# Sequence Changes in a Nanobody Against a Bdelloid Pentatricopeptide Repeat Protein

The target, a pentatricopeptide repeat-containing protein from Bdelloidea (possibly a single domain): MPENYRNYNITSTSAIDMLMKFGDVESAERIFRSIKIKNIITHGAMVKGYVGNEMFEKALDLFEQIDIELDDATYTIAFNCCAKLCNDRAMKIGKELLAKMPENSRNNNITSTSAIDMLMKFGDVESAERIFRSMKTKNIITYGAMMKGN

The starting nanobody: EVQLLESGGGEVQPGGSLRLSCAASGFKFDKSRMSWYRQAPGKQREWVSVIVGLGTTRYAESVKGRFTISRDNAKNTLYLQMSSLRAEDTAVYYCAKSSYSFSDGDLDDVDYWGQGTLVTVKP

Co-folded model of the target and the binder:
Amino acid sequence: MPENYRNYNITSTSAIDMLMKFGDVESAERIFRSIKIKNIITHGAMVKGYVGNEMFEKALDLFEQIDIELDDATYTIAFNCCAKLCNDRAMKIGKELLAKMPENSRNNNITSTSAIDMLMKFGDVESAERIFRSMKTKNIITYGAMMKGN
Amino acid sequence: EVQLLESGGGEVQPGGSLRLSCAASGFKFDKSRMSWYRQAPGKQREWVSVIVGLGTTRYAESVKGRFTISRDNAKNTLYLQMSSLRAEDTAVYYCAKSSYSFSDGDLDDVDYWGQGTLVTVKP
């Protein structure tokens, strides 16, 4: 990857963050489109920006097209976004993301709690219980997530 | 280094079926955004179908219900199952790889094209 592409990605990510904070989503989208090699930082900026502007369906559009491995923070945002929408599309996308999530991300208490919250809001108690039982440590937020959907 | 090689085209009667294949190499296939496009003689290349990293599929209105896109990650192969073929489906069909698209039919978002395979549906 030439050095100018790497520098462009860093500058472009900062511009996306700024534009999204000002609510200029269309300009952020144009910059994101111009990035030839997208990484988790550029995807994260877009996801964070869409969620910050309450554009949850657009966040799902991006999650649907992801071709790289997500980090724990991005999975957490995705599960929270799907839980917020709680429609047929969100249920499908949220469950597919969960199924593809790596084992090390499943060990993250925050991410697993968000997955439980999502599944309980979907009414999938059985899947939520499986995750809950598999967690080595649980906190008050985890127990809260299990209680809210019942 | 990225290569996309289509096959499976041919002649077919109206109402018939064909299965197109696209053998892929040179990139991580299993989560890639992969599309089929087609170009009829004298017309612009148009989007047909996409399968995205999460596995969601979408179709152009003109082929919805008749075409099915799928992939076999073990074989690094993209498929287009075409049924109920019509004369207007006659075209060269192209496999395409892109990293992201805000619009399913935007040719400028395609990073790599295959060479194409001809599908002829007899009148």

The site is largely helical, mixing hydrophobic target residues such as Phe32, Leu62 and Ile93 with polar and charged ones such as Arg33, Glu64 and Gln65. All structures and outcomes here come from computation, not measurement.

Numbering is sequential along each chain and follows no antibody scheme. Substitutions are always in the binder, and each variant is compared with the parent sequence, the best design up to that point.

## 1. V52F, S99E, S101G

Binder Val52 in CDR2 rests on target Glu64 and Gln65. In CDR3, Ser99 grazes the target and the Ser101 backbone hydrogen-bonds to Gln65. What do these three substitutions do?

The modelled interface improves greatly, and this variant becomes the parent sequence. The pose shifts, Phe52 reaches target Asp61 as well, Glu99 only brushes Gln65, and Gly101 keeps the backbone bond. The larger ring may cover the helix better, but no substitution can be credited alone.

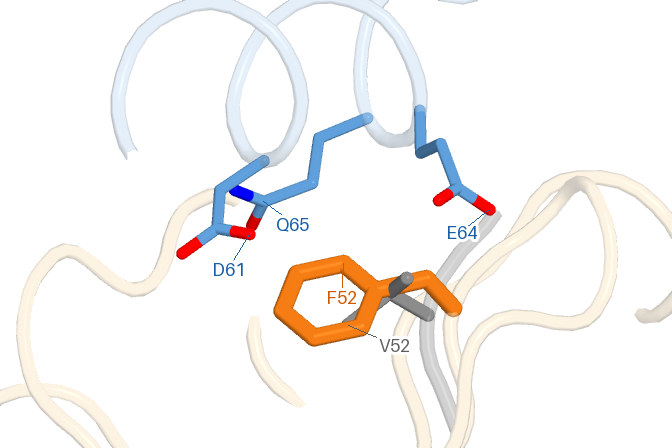
V52F beside target Asp61, Glu64 and Gln65 (blue), with the old side chain gray, the new one orange and the old binder laid onto the new pose. Each close-up shows one of several predicted models, with close polar atoms joined by dashes; a bond that most other predictions lack is treated as absent in the text.

## 2. F52H, G53K, G101T

Binder Phe52 lies against target Asp61, Glu64 and Gln65, while the Gly53 and Gly101 backbones bond to Glu64 and Gln65, respectively. What follows when all three change?

The modelled interface deteriorates sharply, leaving no reliable pose. Crowding where the glycines were, or the more polar ring, could be responsible.

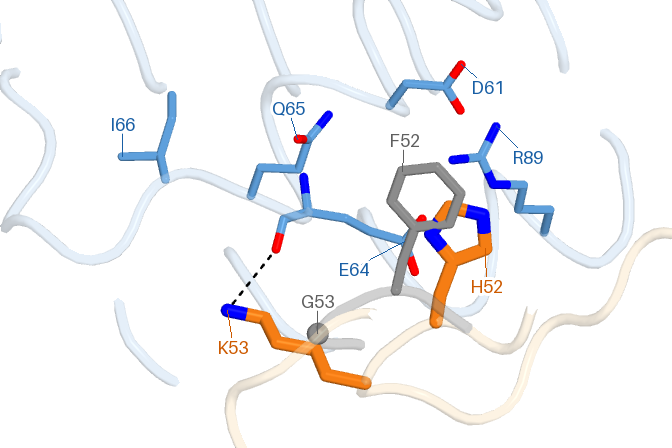
F52H and G53K near target Asp61, Glu64 and Gln65.

## 3. F52N

How does a small amide fare in place of binder Phe52, against target Asp61, Glu64 and Gln65?

A large deterioration follows, and the binder cannot be placed with confidence. This single substitution suggests that the ring's broad nonpolar face matters, even against polar residues.

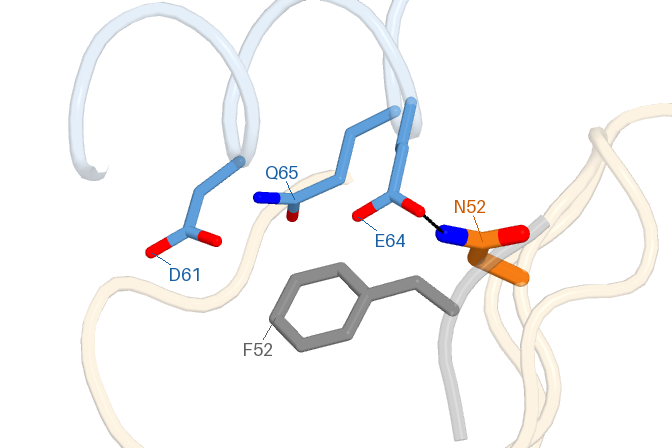
F52N with target Asp61, Glu64 and Gln65.

## 4. R33K, F52M, G101S

Binder Arg33, Phe52 and Gly101 all meet target Gln65, with Phe52 also covering Asp61 and Glu64. What is the effect of three fairly conservative substitutions?

The modelled interface deteriorates. Each new residue keeps its predecessor's partners, so the contacts do not explain the loss.

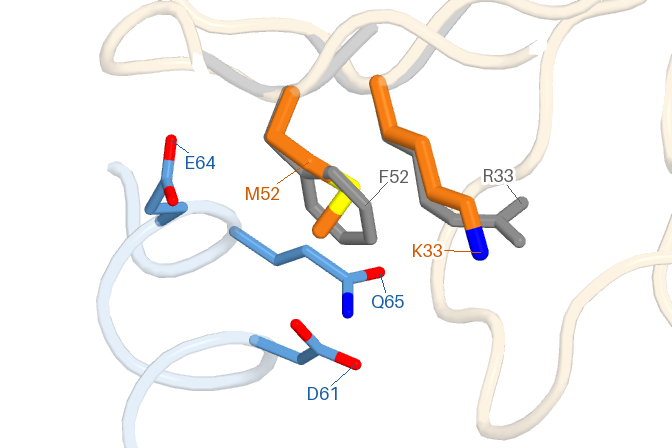
F52M and R33K beside target Asp61, Glu64 and Gln65.

## 5. K28N

Binder Lys28 in CDR1 only skims target Asp67. Does asparagine make a difference?

The modelled interface is essentially unchanged, and the parent sequence stays. Asn28 hydrogen-bonds to Asp67, while binder Lys31 trades its proximity to target Lys100 for a salt bridge with Asp67. Such polar contacts may do little more than replace bonds to water.

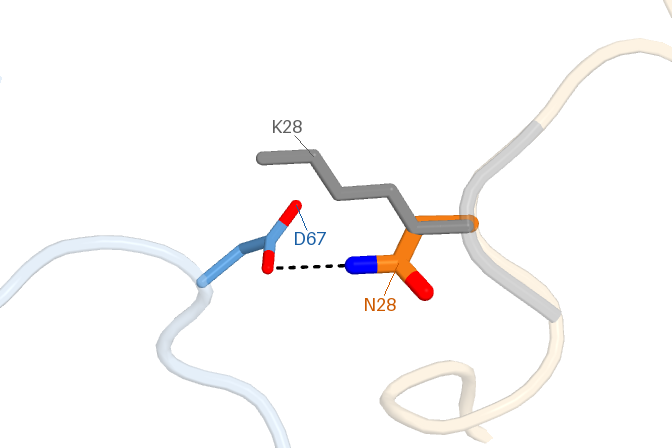
K28N next to target Asp67.

## 6. Y100T

Binder Tyr100 sits among target Phe32, Lys38, His43, Leu62 and Gln65, hydrogen-bonding to His43. What happens with threonine?

The modelled interface deteriorates severely, and no dependable pose emerges. Threonine retains a hydroxyl but is probably too short to fill the ring's space.

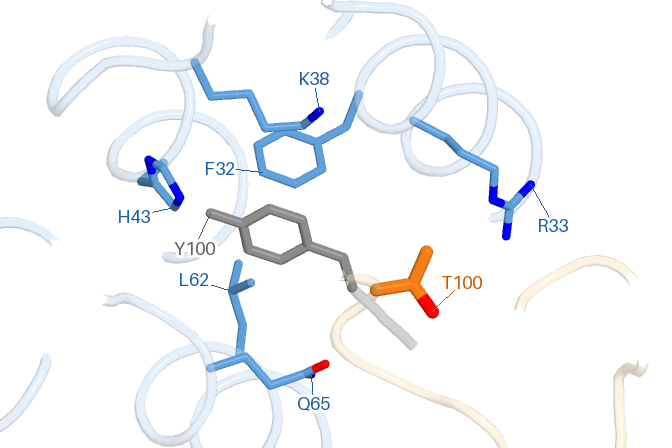
Y100T, laid onto the parent's pose, among target Phe32, Lys38, His43, Leu62 and Gln65.

## 7. T56N

Binder Thr56 in CDR2 hydrogen-bonds to target Glu64 and Arg89 and leans on the latter. How does another small polar residue compare?

With asparagine, the modelled interface deteriorates. Asn56 still touches Arg89 but loses the hydrogen bonds, and binder Gly53 and Gly55 lose their backbone bonds to Glu64. These losses seem to outweigh some added packing elsewhere.

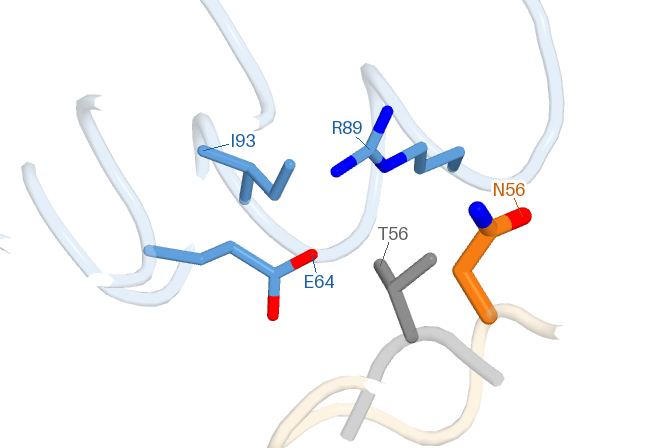
T56N near target Glu64, Arg89 and Ile93.

## 8. L54H, T56Y, Y100L

Binder Leu54 contacts target Glu64, Lys92 and Ile93, Thr56 bonds to Glu64 and Arg89, and Tyr100 occupies the patch around His43. What comes of replacing them together?

The result is a steep deterioration, with no trustworthy pose. Both CDR2 and CDR3 may lose their fit, though the effects cannot be separated.

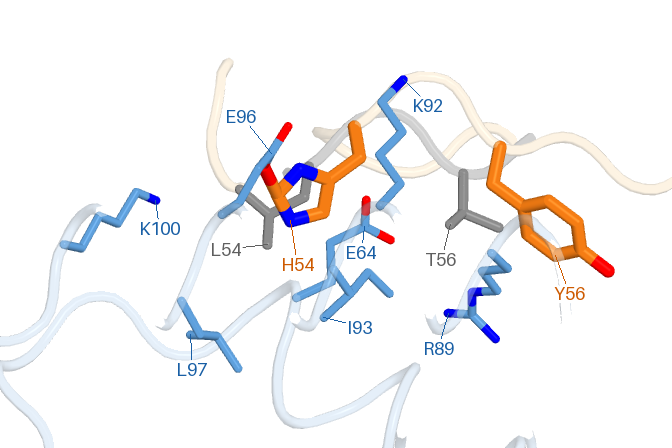
L54H and T56Y with target Glu64, Arg89, Lys92 and Ile93.

## 9. K31G, T56I, F102L

Binder Lys31 touches target Asp67, and Thr56 bonds to Glu64 and Arg89. Binder Phe102 presses against target Glu29, Phe32 and Arg33. How does this trio of substitutions fare?

The modelled interface deteriorates greatly, and the pose becomes uncertain. Losing the Thr56 hydroxyl or the Phe102 ring is a plausible cause, but K31G may contribute.

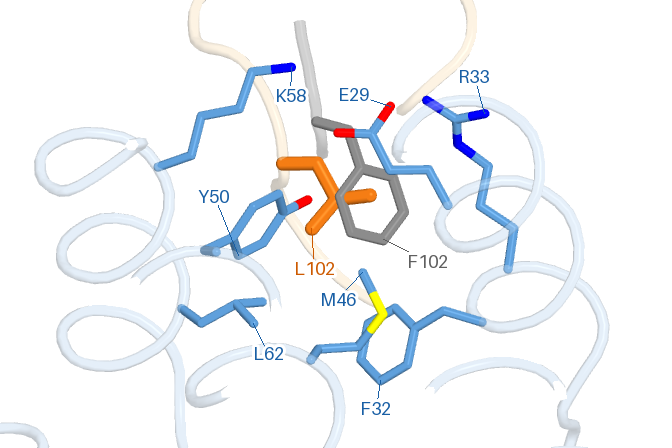
F102L beside target Glu29, Phe32, Arg33 and Lys58.

## 10. K28T, Y100F, S103R

Binder Lys28 and Ser103 lightly touch target Asp67 and Lys58, respectively, while Tyr100 bonds to target His43 and packs around it. What do these substitutions change?

The modelled interface holds about level, so the parent sequence is kept. Phe100 retains the packing without the hydrogen bond, suggesting that the ring matters more than the hydroxyl. Thr28 makes no lasting contact. Arg103 forms salt bridges with target Glu26 and Glu29 but lies near positive Lys58, so gains and losses could be cancelling.

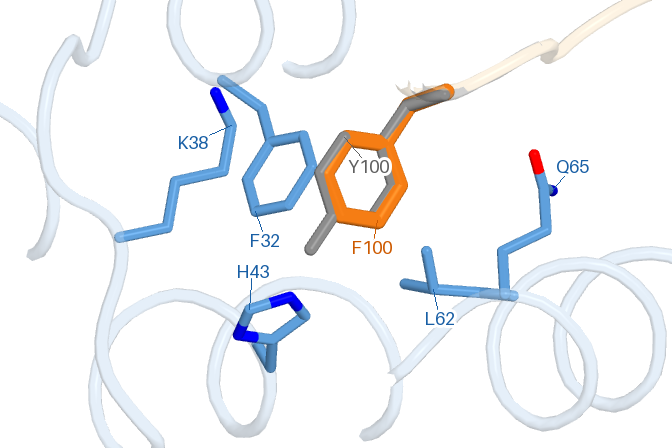
Y100F among target Phe32, Lys38, His43, Leu62 and Gln65.

## 11. E99Q, Y100R, F102Y

Binder Glu99 grazes target Gln65, while Tyr100 and Phe102 both rest on target Phe32. How does the interface respond to these CDR3 substitutions?

It deteriorates heavily in the model, which finds no convincing pose. Arg100 may be poorly suited to a partly hydrophobic patch beside target Lys38, although its effect is not isolated.

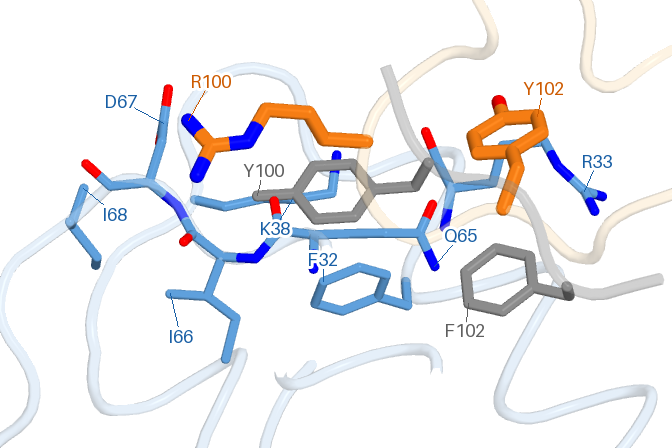
Y100R and F102Y, laid onto the parent's pose, near target Phe32, Arg33, Lys38 and Gln65.

## 12. G55N

Binder Gly55 in CDR2 bonds through its backbone to target Glu64. What does adding a side chain do?

The modelled interface improves, and G55N joins the parent sequence. Asn55 itself has no stable target contact. However, binder Leu54 now packs against target Lys92 and Glu96 instead of Glu64, and binder Lys31 gains a salt bridge with Glu96. Binder Gly53 loses its bond to Glu64, and binder Arg33 eases off Gln65. The benefit is probably indirect, through a reshaped loop.

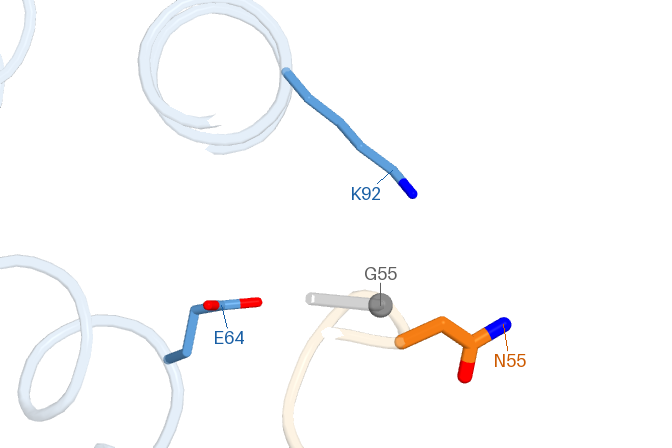
G55N with target Glu64 and Lys92.

## 13. F52Y

Binder Phe52 still covers target Asp61, Glu64 and Gln65. What does one extra hydroxyl bring?

The modelled interface deteriorates sharply. Tyr52 keeps those partners and adds a hydrogen bond to Asp61, so the contacts offer no explanation. One possibility is that accommodating the hydroxyl costs more than its bond returns.

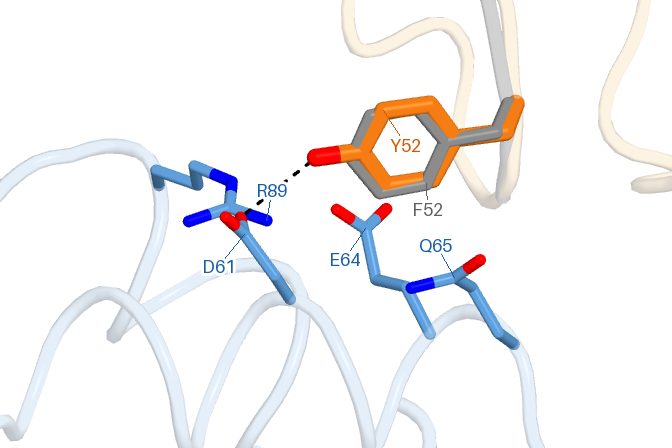
F52Y beside target Asp61, Glu64, Gln65 and Arg89.

## 14. R33K, L54I, T56S

Binder Arg33 brushes target Gln65, Leu54 lies against Lys92, Ile93 and Glu96, and Thr56 bonds to Glu64. What if each becomes a close chemical relative?

No reliable pose remains, and the deterioration is large. Isoleucine branches nearer the backbone and serine lacks a methyl group, so exact shape may matter in CDR2, though R33K cannot be excluded.

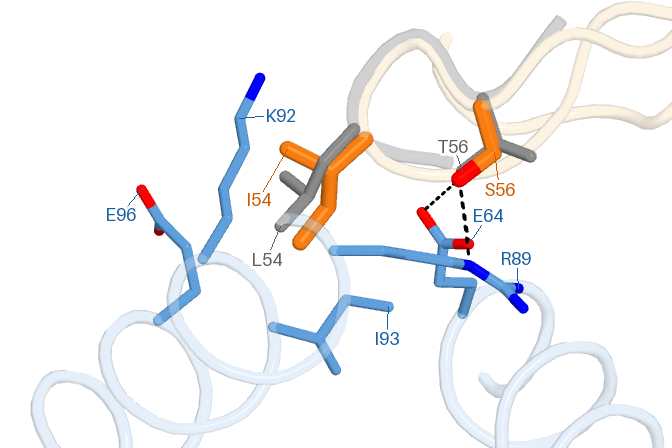
L54I and T56S near target Glu64, Lys92, Ile93 and Glu96.

## 15. R58H, G101Y, F102R

Binder Arg58 forms a salt bridge with target Asp61, Gly101 bonds to Gln65, and Phe102 covers target Glu29, Phe32 and Arg33. Where do these substitutions lead?

The modelled interface deteriorates drastically, without a credible pose. Possible causes include a lost salt bridge, bulk at position 101 and a positive charge beside target Arg33.

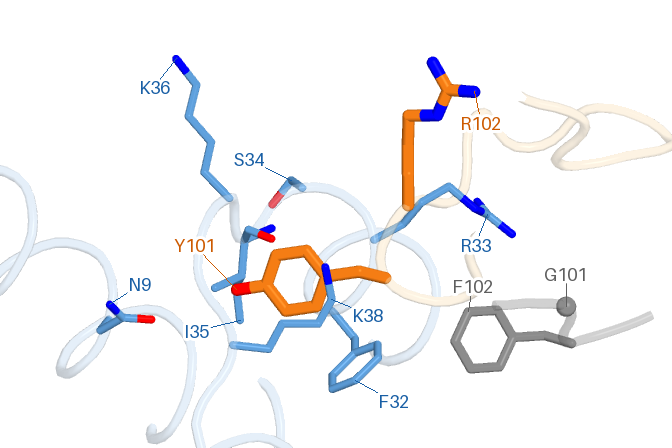
G101Y and F102R, laid onto the parent's pose, near target Phe32, Arg33, Lys36 and Lys38.

## 16. R33Y, R58H, Y100W

Binder Arg33 skims target Gln65, Arg58 pairs with Asp61, and Tyr100 fills the His43 patch. What results from putting a new ring at each position?

The binder can no longer be placed reliably, and the modelled interface deteriorates greatly. Tryptophan may be too large for the patch, but either arginine substitution could also be costly.

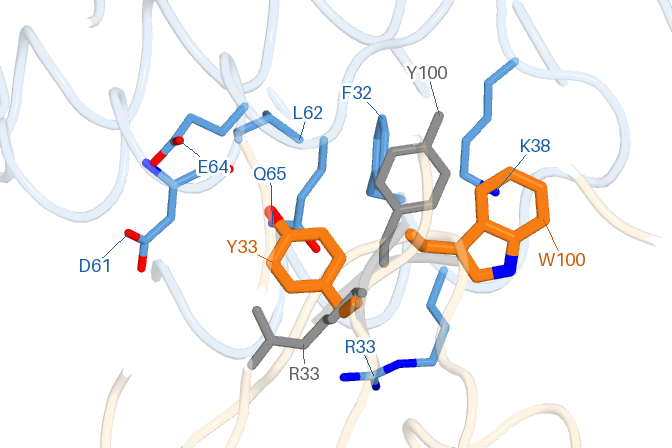
Y100W and R33Y, laid onto the parent's pose, with target Phe32, Lys38, Leu62 and Gln65.

## What the predictions favor

The best design carries V52F, G55N, S99E and S101G, and its modelled interface is confidently predicted and greatly improved over the start.

Its sequence: EVQLLESGGGEVQPGGSLRLSCAASGFKFDKSRMSWYRQAPGKQREWVSVIFGLNTTRYAESVKGRFTISRDNAKNTLYLQMSSLRAEDTAVYYCAKSEYGFSDGDLDDVDYWGQGTLVTVKP

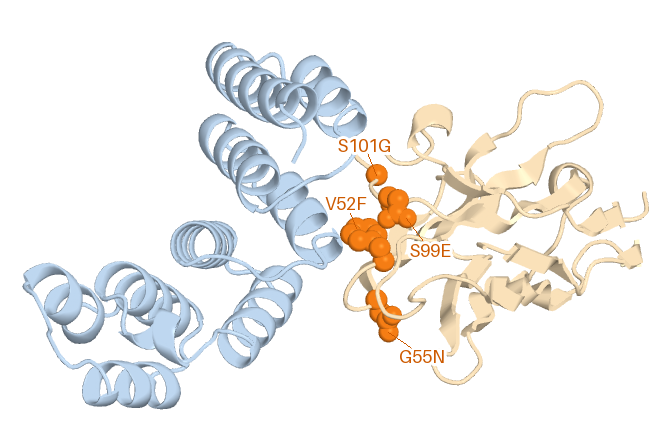
The final complex, with the target pale blue, the binder pale orange and side chains that differ from the start as orange spheres.

The predictions favor aromatic rings at three binder positions. Phe52 lies across target Asp61, Glu64 and Gln65, Tyr100 (or perhaps phenylalanine) fills the patch around target His43, and Phe102 rests on target Glu29, Phe32 and Arg33.

In CDR2, they favor Thr56 for its hydrogen bond to target Glu64, asparagine over glycine at 55, and Leu54 against target Ile93. In CDR3, a small residue seems to suit position 101. The evidence for 54, 101 and 102 comes only from combined substitutions. Salt bridges complete the modelled interface, linking binder Lys31 to target Glu96, binder Arg58 to target Asp61, and binder Asp106 and Asp109 to target Arg33.

The predictions argue most directly against asparagine or tyrosine at 52, asparagine at 56 and threonine at 100. Overall, they favor preserving the fit of the rings over simply adding polar contacts.